Designing a helical minibinder against a phage tail assembly protein

This site on a phage tail assembly protein posed a problem of mixed chemistry. Exposed hydrophobic side chains lay among charged and polar ones, so a binder had to cover the former without stranding the latter away from water or a partner.

Target sequence: MEKEKNLTQAAEAEAAAVEARKKQEMEDNPFLVFFKKPHTFEGVSYESVDLSGLEDLHAADMIAVNKTIERGGTVNVLPEMSLEYACLISARATGKPVEFFNALPPKEALKVKNRVTNFLYGED

Starting binder, 80 residues: MKKMTLEELREELEEKVVKFDKAYAAYLEFLEEMKEILKKDPSPENYEDFDRRNKRHKRKIFKLNFRVEELALDIAEALQ

The predicted pose of the binder on its target:
């Protein structure tokens, strides 16, 4: 009874320490996105994705992404509002294939999109 | 953080869609206004004003759109 309670408290303390470490890493790196559950892609498990390569993008990257979206045949006033745009930009920023981002659960993909949008159009 | 009921989620979504539509309409009016201004006076000052206001409009629209998408997913989860 007392032993079992202490083991449960120790397990909870370890889980809290892991979450505190992840939170600190995100404070130290605003481009780090942690997934709620590890994302498995091509047999590799990812707890996070680092979008710091957004700082290395050029206007040519944005033009290329817009051209890719335009090939879908729809005229779009705000193509950068789409999830497709965010996934294509993220792929260019990380060197990961766009399929990595397309396979994310919807809420995780929206987290990535929000970071991309805030970087490109947010106020500093 | 408190959980929203399905009814509260639907009400919030309706509010945000109305705000999004208003922000989108305002952006289209802004584009027509700047088109005429830049046609008449393509000065560096007017291009700088366009860039600043364009980013401000886009930021508002993107924030509202993100909230709408988030609420839609929350509603879908609540209906599971």
């Amino acid at each position: 009874m007392e032993k079992e309670k202490n083991l449960t408290q120790a397990a909870e303390a370890e889980a809290a320490a892991v979450e505190a470490r992840k939170k600190q890493e995100m404070e130290d790196n605003p481009f780090l996105v942690f997934f709620k559950k590890p994302h498995t892609f091509e047999g590799v498990s990812y707890e996070s994705v680092d979008l710091s390569g957004l700082e290395d993008l050029h206007a040519a990257d944005m033009i290329a992404v817009n051209k890719t979206i335009e090939r879908g045949g729809t005229v779009n006033v705000l193509p950068e509002m789409s999830l497709e745009y965010a996934c294509l930009i993220s792929a260019r920023a990380t060197g990961k294939p766009v399929e990595f981002f397309n396979a994310l659960p919807p809420k995780e993909a929206l987290k990535v999109k929000n970071r991309v949008t805030n970087f490109l159009y947010g106020e500093d | 953080m408190k959980k929203m009921t399905l009814e509260e989620l639907r009400e919030e979504l309706e509010e945000k869609v109305v705000k999004f539509d208003k922000a989108y309409a305002a952006y289209l009016e802004f584009l027509e206004e700047m088109k005429e201004i830049l046609k008449k006076d393509p000065s560096p000052e007017n291009y700088e004003d366009f860039d600043r206001r364009n980013k401000r409009h886009k930021r508002k629209i993107f924030k509202l759109n993100f909230r709408v998408e988030e609420l839609a997913l929350d509603i879908a989860e609540a209906l599971q």

All structures and mutation effects here were computed, not measured.

From binder helix 1, Phe20 met target Met81, while Tyr24 and Tyr27 met target Leu78. Binder helix 2 ran from the target's Leu78, Glu80 and Tyr121 toward its Leu110, where binder Glu69 paired with target Lys113, and binder Asp74 and Glu77 with target Lys107. Each variant was made from, and compared with, the best design so far, and all mutations were in the binder.

1. p.Leu28Tyr + p.Leu73Val was predicted to be a setback. Leu28 on helix 1 had grazed target Val77, and Leu73 on helix 2 had covered target Pro106, Lys107 and Leu110. The variant could not be placed reliably. Tyrosine may have crowded one end, or valine fallen short at the other.

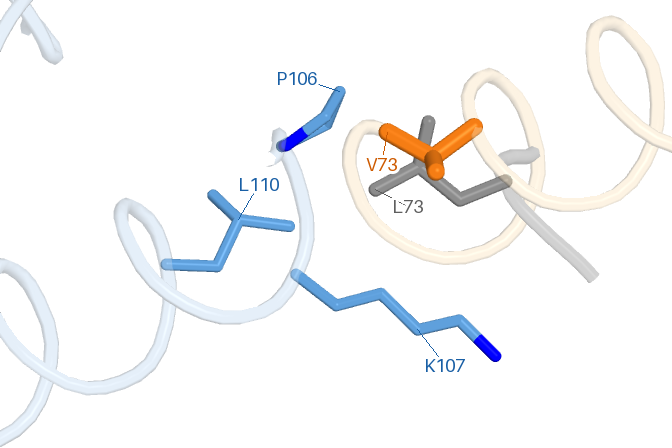
p.Leu73Val beside target Pro106, Lys107 and Leu110, with the old side chain gray, the new one orange and target residues blue. Here and below, any dashes link polar atoms that lie close in one sampled model; only those that persist from model to model count as bonds in the text.

2. In this binder, p.Lys58Arg reduced predicted binding. Lys58 on helix 2 had lain against target Leu78 and Tyr121 and formed a salt bridge with target Glu80. Arginine kept the charge but gave no dependable pose, suggesting that shape mattered too.

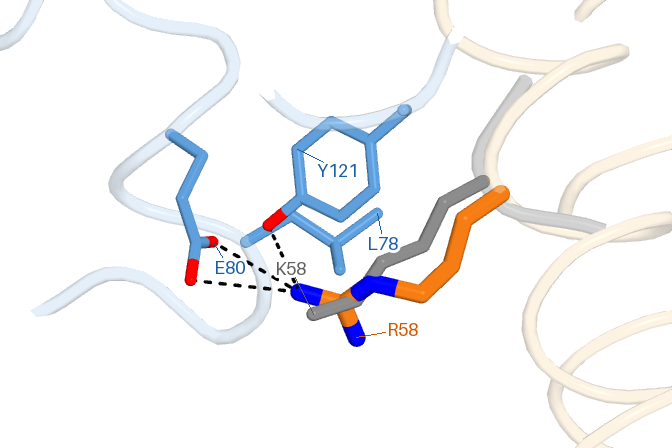
p.Lys58Arg with target Leu78, Glu80 and Tyr121.

3. The expected effect of p.Phe62Leu was stronger binding. On helix 2, leucine retained phenylalanine's packing against target Glu80, Met81 and Tyr121, though not Leu78 or Thr117. Binder Asn65 gained a hydrogen bond to the target's Met81 backbone, so the smaller side chain perhaps let the helix settle better. The mutation was carried forward.

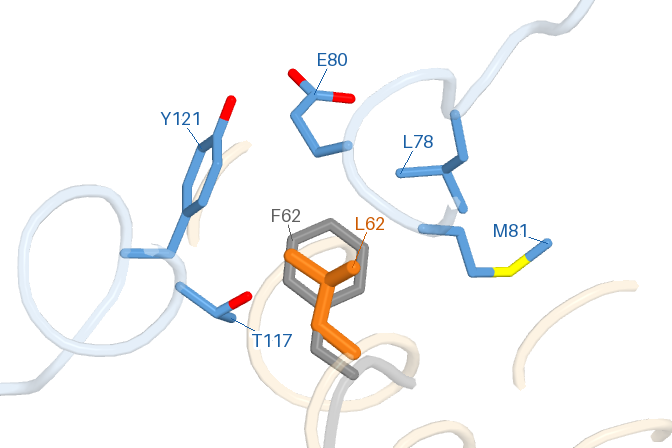
p.Phe62Leu among target Leu78, Glu80, Met81, Thr117 and Tyr121.

4. p.Leu28Ile + p.Lys58Met was a computed step backward, and its placement was uncertain. Methionine could mimic the hydrocarbon stem of Lys58 but not its salt bridge to target Glu80. That seemed the likelier cause, since Leu28 had only skimmed target Val77, but the mutations were not separated.

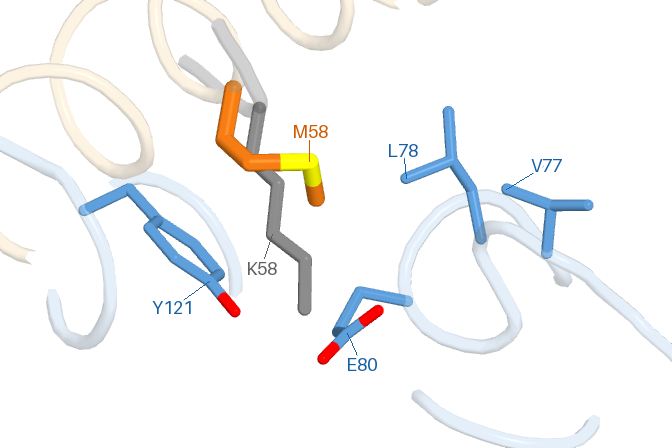
p.Lys58Met near target Val77, Leu78, Glu80 and Tyr121.

5. In this binder, p.Tyr24Phe left predicted binding about the same. Tyrosine had rested on target Leu78, whereas phenylalanine only brushed target Leu78 and Met81, and binder Arg59 lost its salt bridge to target Glu123. The contacts did not explain why this cost so little. Tyr24 stayed.

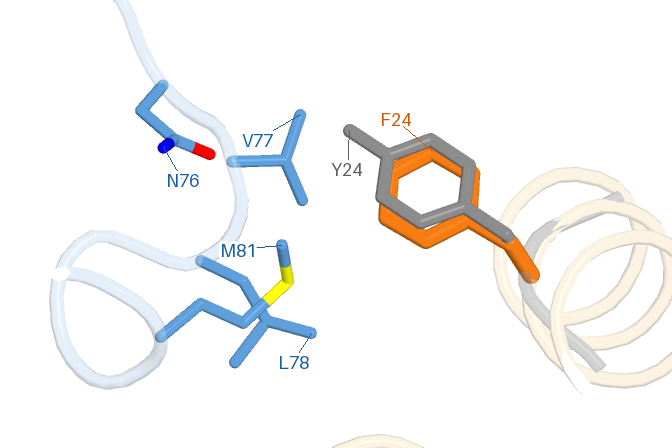
p.Tyr24Phe beside target Leu78 and Met81.

6. The modelled effect of p.Arg59Glu was weaker binding. Arg59 on helix 2 had hydrogen-bonded to the backbone of target Tyr121 and paired with target Glu123. No clear binding mode emerged with glutamate, which the target's acidic tail plausibly repelled.

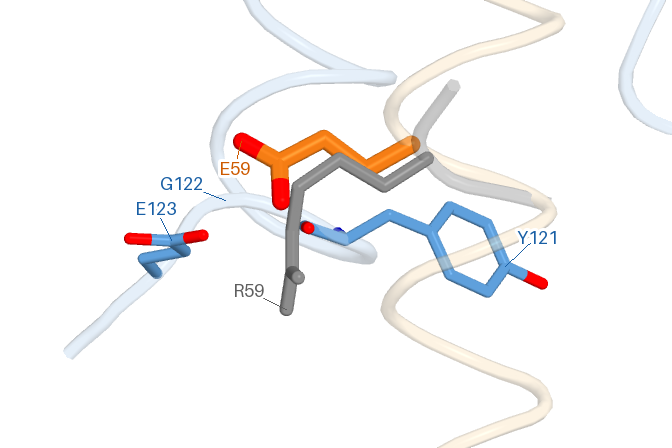
p.Arg59Glu with target Tyr121, Gly122 and Glu123.

7. p.Asn65Met + p.Leu73Asp was predicted to be a large setback, with no trustworthy arrangement of the chains. Methionine could not replace the hydrogen bond from Asn65, on helix 2, to target Met81. Aspartate put a charge where Leu73 had covered target Pro106 and Leu110. Either could have been responsible.

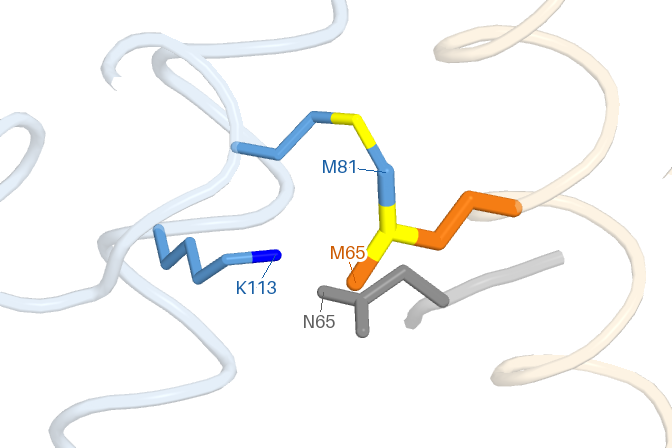
p.Asn65Met near target Met81 and Lys113.

8. Here, p.Asn65Gly + p.Leu73Lys sharply reduced computed binding, and the pose was unresolved. Glycine removed the side chain that had met target Met81 and may have loosened the helix. Lysine brought positive charge to a position that had touched target Lys107, possibly causing repulsion.

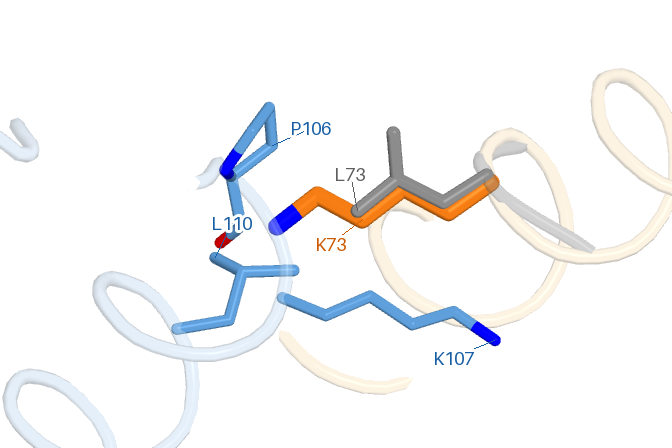
p.Leu73Lys, laid onto the earlier design's pose, with target Pro106, Lys107 and Leu110.

9. The expected effect of p.Leu31Pro + p.Leu62Val was much weaker binding. Leu31 on helix 1 had contacted target Val77, and Leu62 target Glu80, Met81 and Tyr121. The new contacts could not be trusted, but proline disrupts helices and valine is short and branched, so both fold and packing may have suffered.

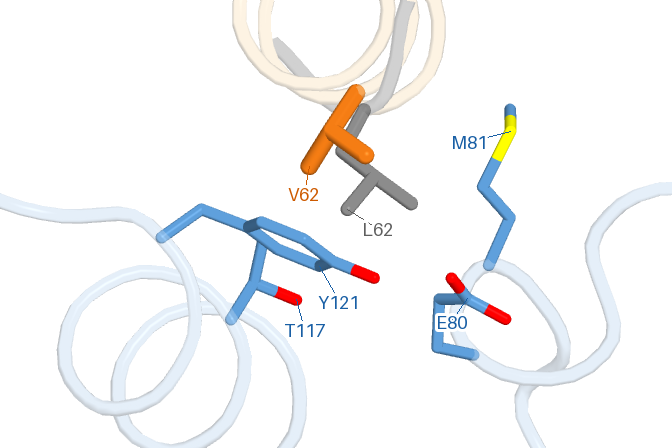
p.Leu62Val among target Glu80, Met81, Thr117 and Tyr121.

10. p.Lys58Asn + p.Phe66Thr was a severe predicted setback that left the binder's position in doubt. It removed the charge paired with target Glu80 and the helix 2 ring that had lain on target Leu110 and Asn114. The shorter replacements may have failed to reach those partners.

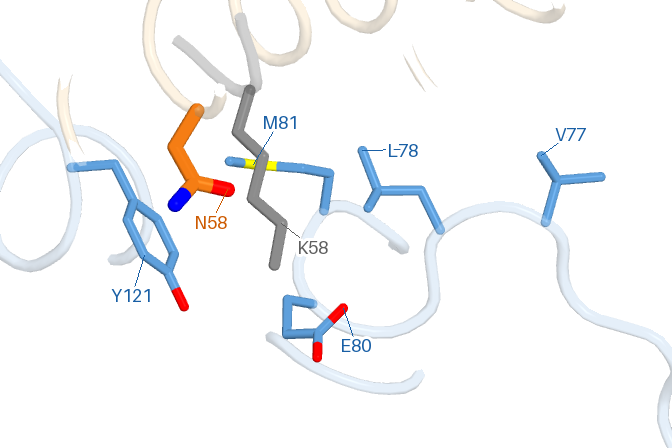
p.Lys58Asn beside target Leu78, Glu80 and Tyr121.

11. In this binder, p.Phe50Tyr + p.Lys55Phe boosted predicted binding. Both sat on helix 2, where position 50 made no consistent target contact before or after. Phe55, like the lysine, leaned on target Tyr121, while binder Arg59 lost its hydrogen bond to that residue's backbone. Aromatic packing may have helped, although neither mutation was tested alone. Both were carried forward.

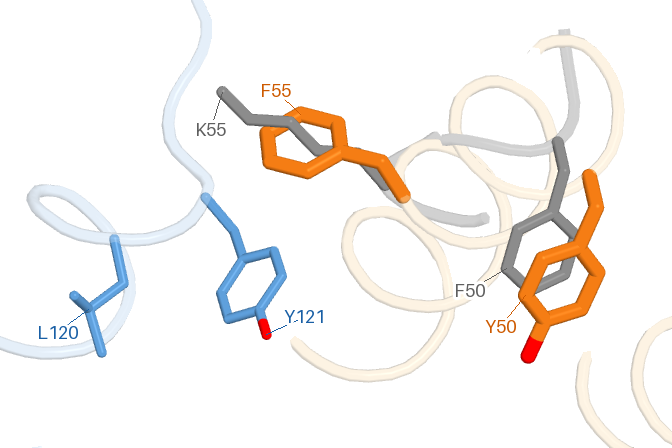
p.Phe50Tyr + p.Lys55Phe with target Leu120 and Tyr121.

12. The computed effect of p.Lys58Glu + p.Asn65Tyr was far weaker binding, without a credible pose. Glutamate put a like charge where lysine had paired with target Glu80, and tyrosine may have been too bulky for asparagine's place against target Met81.

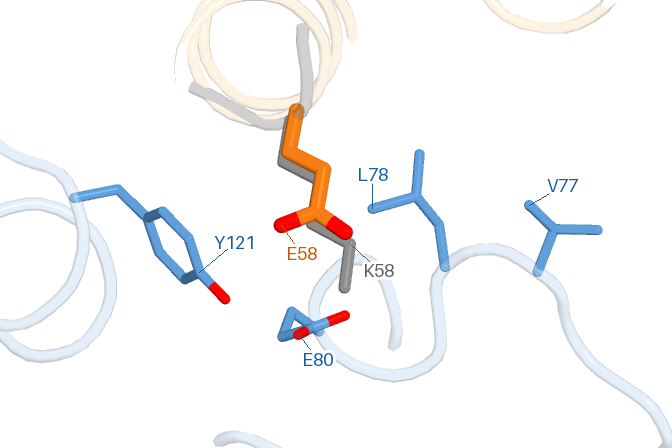
p.Lys58Glu, laid onto the earlier design's pose, with target Leu78, Glu80 and Tyr121.

13. p.Lys58Ser + p.Arg59Gln was modelled as a major loss, and the complex was poorly defined. Lys58 had bridged to target Glu80, and Arg59 had lain along target Tyr121 and Glu123. Removing both positive charges probably lessened attraction to this acidic region, and serine offered little surface for packing.

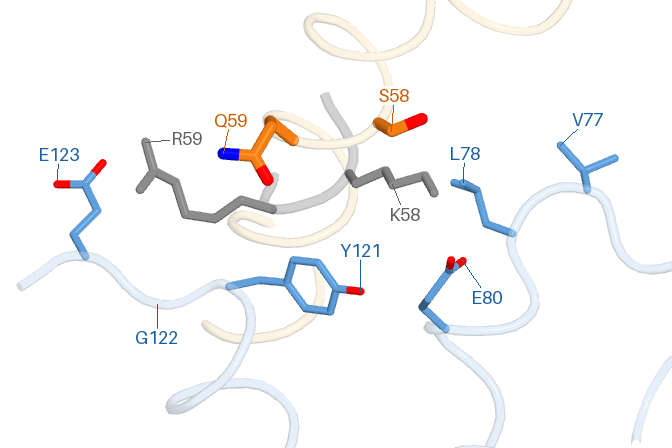
p.Lys58Ser + p.Arg59Gln near target Leu78, Glu80, Tyr121 and Glu123.

14. Here, p.Arg59Lys + p.Glu69Asn greatly reduced expected binding, leaving no reliable geometry. Lysine preserved the charge near target Glu123. Glu69 on helix 2, however, had touched target Leu110 and formed a salt bridge with target Lys113, which neutral asparagine could not reproduce. That loss was a plausible but unproven cause.

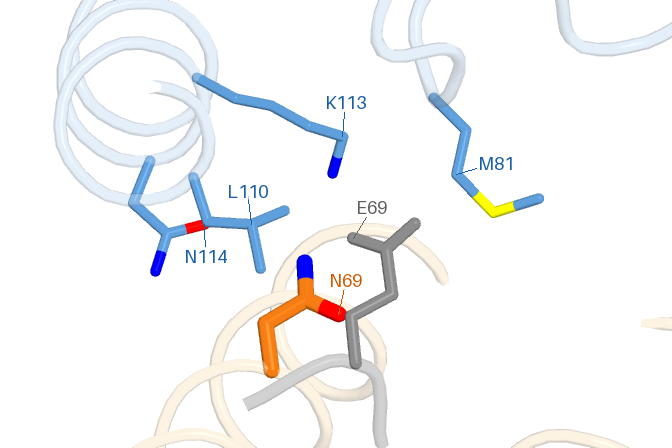
p.Glu69Asn beside target Leu110, Lys113 and Asn114.

15. The predicted effect of p.Phe66Asn + p.Glu70Met was much stronger binding. Phe66 had rested on target Leu110 and Asn114, whereas Asn66 hydrogen-bonded to target Lys113, Asn114 and Thr117. One turn along helix 2, Glu70 had scarcely reached target Leu110, but Met70 packed against it and target Lys107. The pair apparently divided the work, one satisfying polar groups and the other covering hydrocarbon. Binder Arg59 lost contact with target Glu123, and binder Leu62 lost an intermittent contact with target Thr117. Both mutations were carried forward.

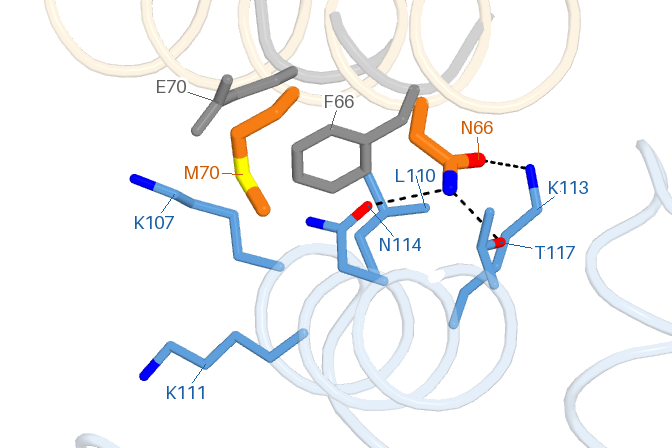
p.Phe66Asn + p.Glu70Met with target Lys107, Leu110, Lys113, Asn114 and Thr117.

16. p.Tyr24Gln + p.Asn65Gln was a large computed setback. Gln24 gave up tyrosine's packing on target Leu78 and only grazed target Met81. Yet Gln65 added hydrogen bonds to target Lys113 and the Met81 backbone, and binder Arg59 and Ile61 also gained contacts. Losing the ring may have outweighed these gains, consistent with the earlier tolerance of Phe24.

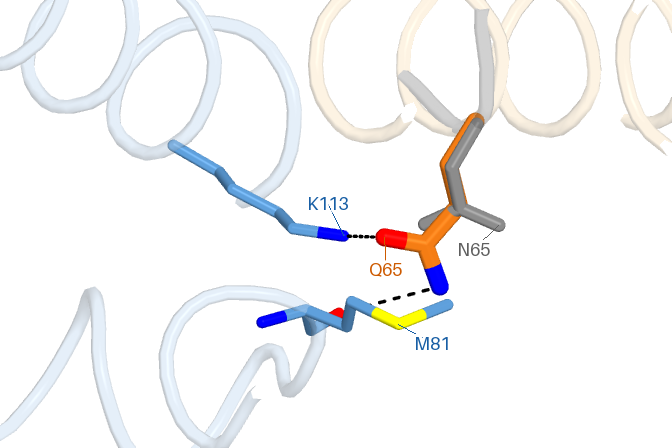
p.Asn65Gln near target Met81 and Lys113.

17. In this binder, p.Met1Ser + p.Arg59Lys hardly altered modelled binding. Neither residue at the binder's N-terminus made lasting target contact. Lys59 kept arginine's packing on target Tyr121 and added hydrogen bonds to the target backbone at Tyr121 and Glu123, without evident benefit. Neither mutation was retained.

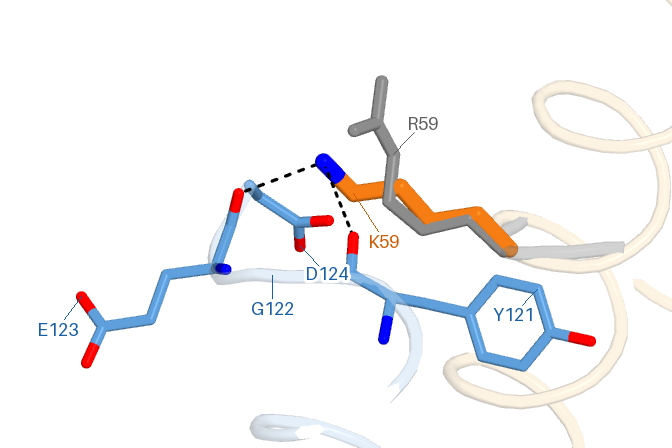
p.Arg59Lys beside target Tyr121, Gly122, Glu123 and Asp124.

18. With p.Arg56Ala + p.Arg59Lys, binding was expected to be neither clearly stronger nor weaker. Position 56 on helix 2 had no steady target partner either way, and Lys59 again packed on target Tyr121 and hydrogen-bonded to its backbone. This repeated tolerance pointed toward p.Glu69Asn as the problem in variant 14, although the background differed. The pair was not kept.

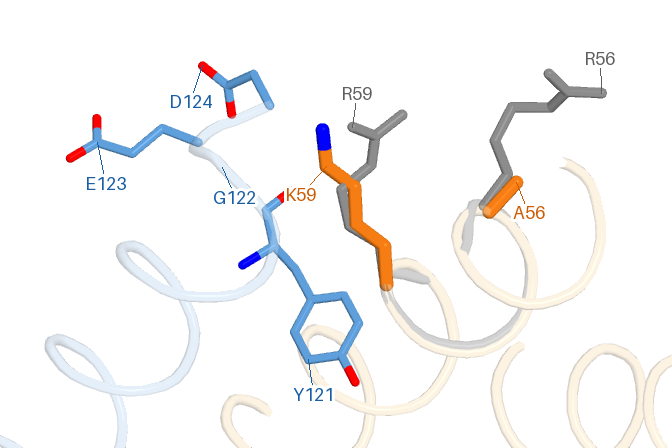
p.Arg56Ala + p.Arg59Lys with target Tyr121, Gly122, Glu123 and Asp124.

19. p.Phe55His + p.Asn66Phe was predicted to be a setback. His55 stayed against target Tyr121 and added a hydrogen bond to the target's Leu120 backbone, while binder Arg59 and Leu62 regained some packing. Phe66 returned to target Leu110 and Asn114 but forfeited asparagine's hydrogen bonds. That was the likelier cost, though histidine could have contributed.

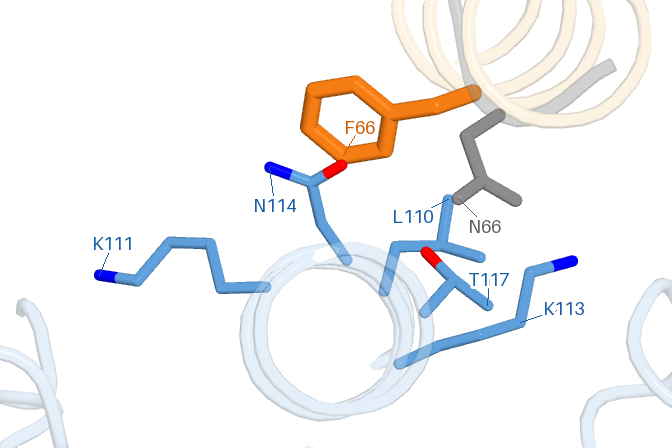
p.Asn66Phe among target Leu110, Lys113, Asn114 and Thr117.

The best design overall was variant 15, carrying p.Phe50Tyr + p.Lys55Phe + p.Phe62Leu + p.Phe66Asn + p.Glu70Met. It had a confidently modelled interface and was predicted to bind far better than the starting design.

Final sequence: MKKMTLEELREELEEKVVKFDKAYAAYLEFLEEMKEILKKDPSPENYEDYDRRNFRHKRKILKLNNRVEMLALDIAEALQ

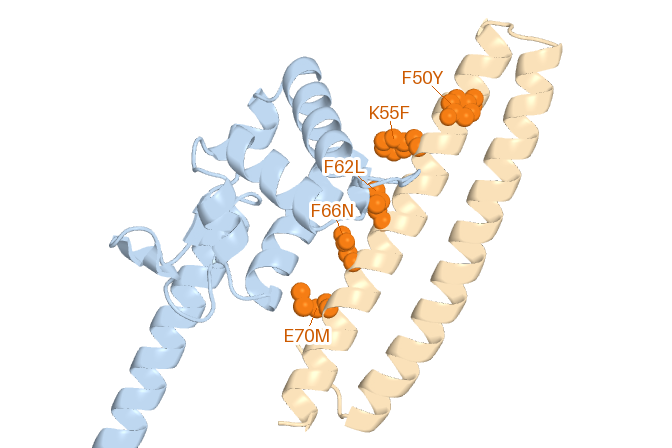
The final complex, with the target pale blue, the binder pale orange and side chains that differ from the start as orange spheres.

Around the target's Leu78, Glu80, Met81 and Tyr121, the predictions favored a binder with lysine at 58, leucine at 62 and aromatic rings at 24 and 55, the last tested together with Tyr50. Binder position 59 accepted arginine or lysine. Toward the other end, they favored binder Asn66 facing target Lys113, Asn114 and Thr117, combined with binder Met70 and Leu73 over target Lys107 and Leu110, and binder Glu69 paired with target Lys113. The salt bridges from binder Asp74 and Glu77 persisted but were never tested.

The predictions disfavored replacing binder Lys58, even with arginine, and placing an acid at 59. On the less direct evidence of paired mutations, they also argued against replacing binder Asn65, shortening or charging position 73, neutralizing position 69 and putting proline within a helix.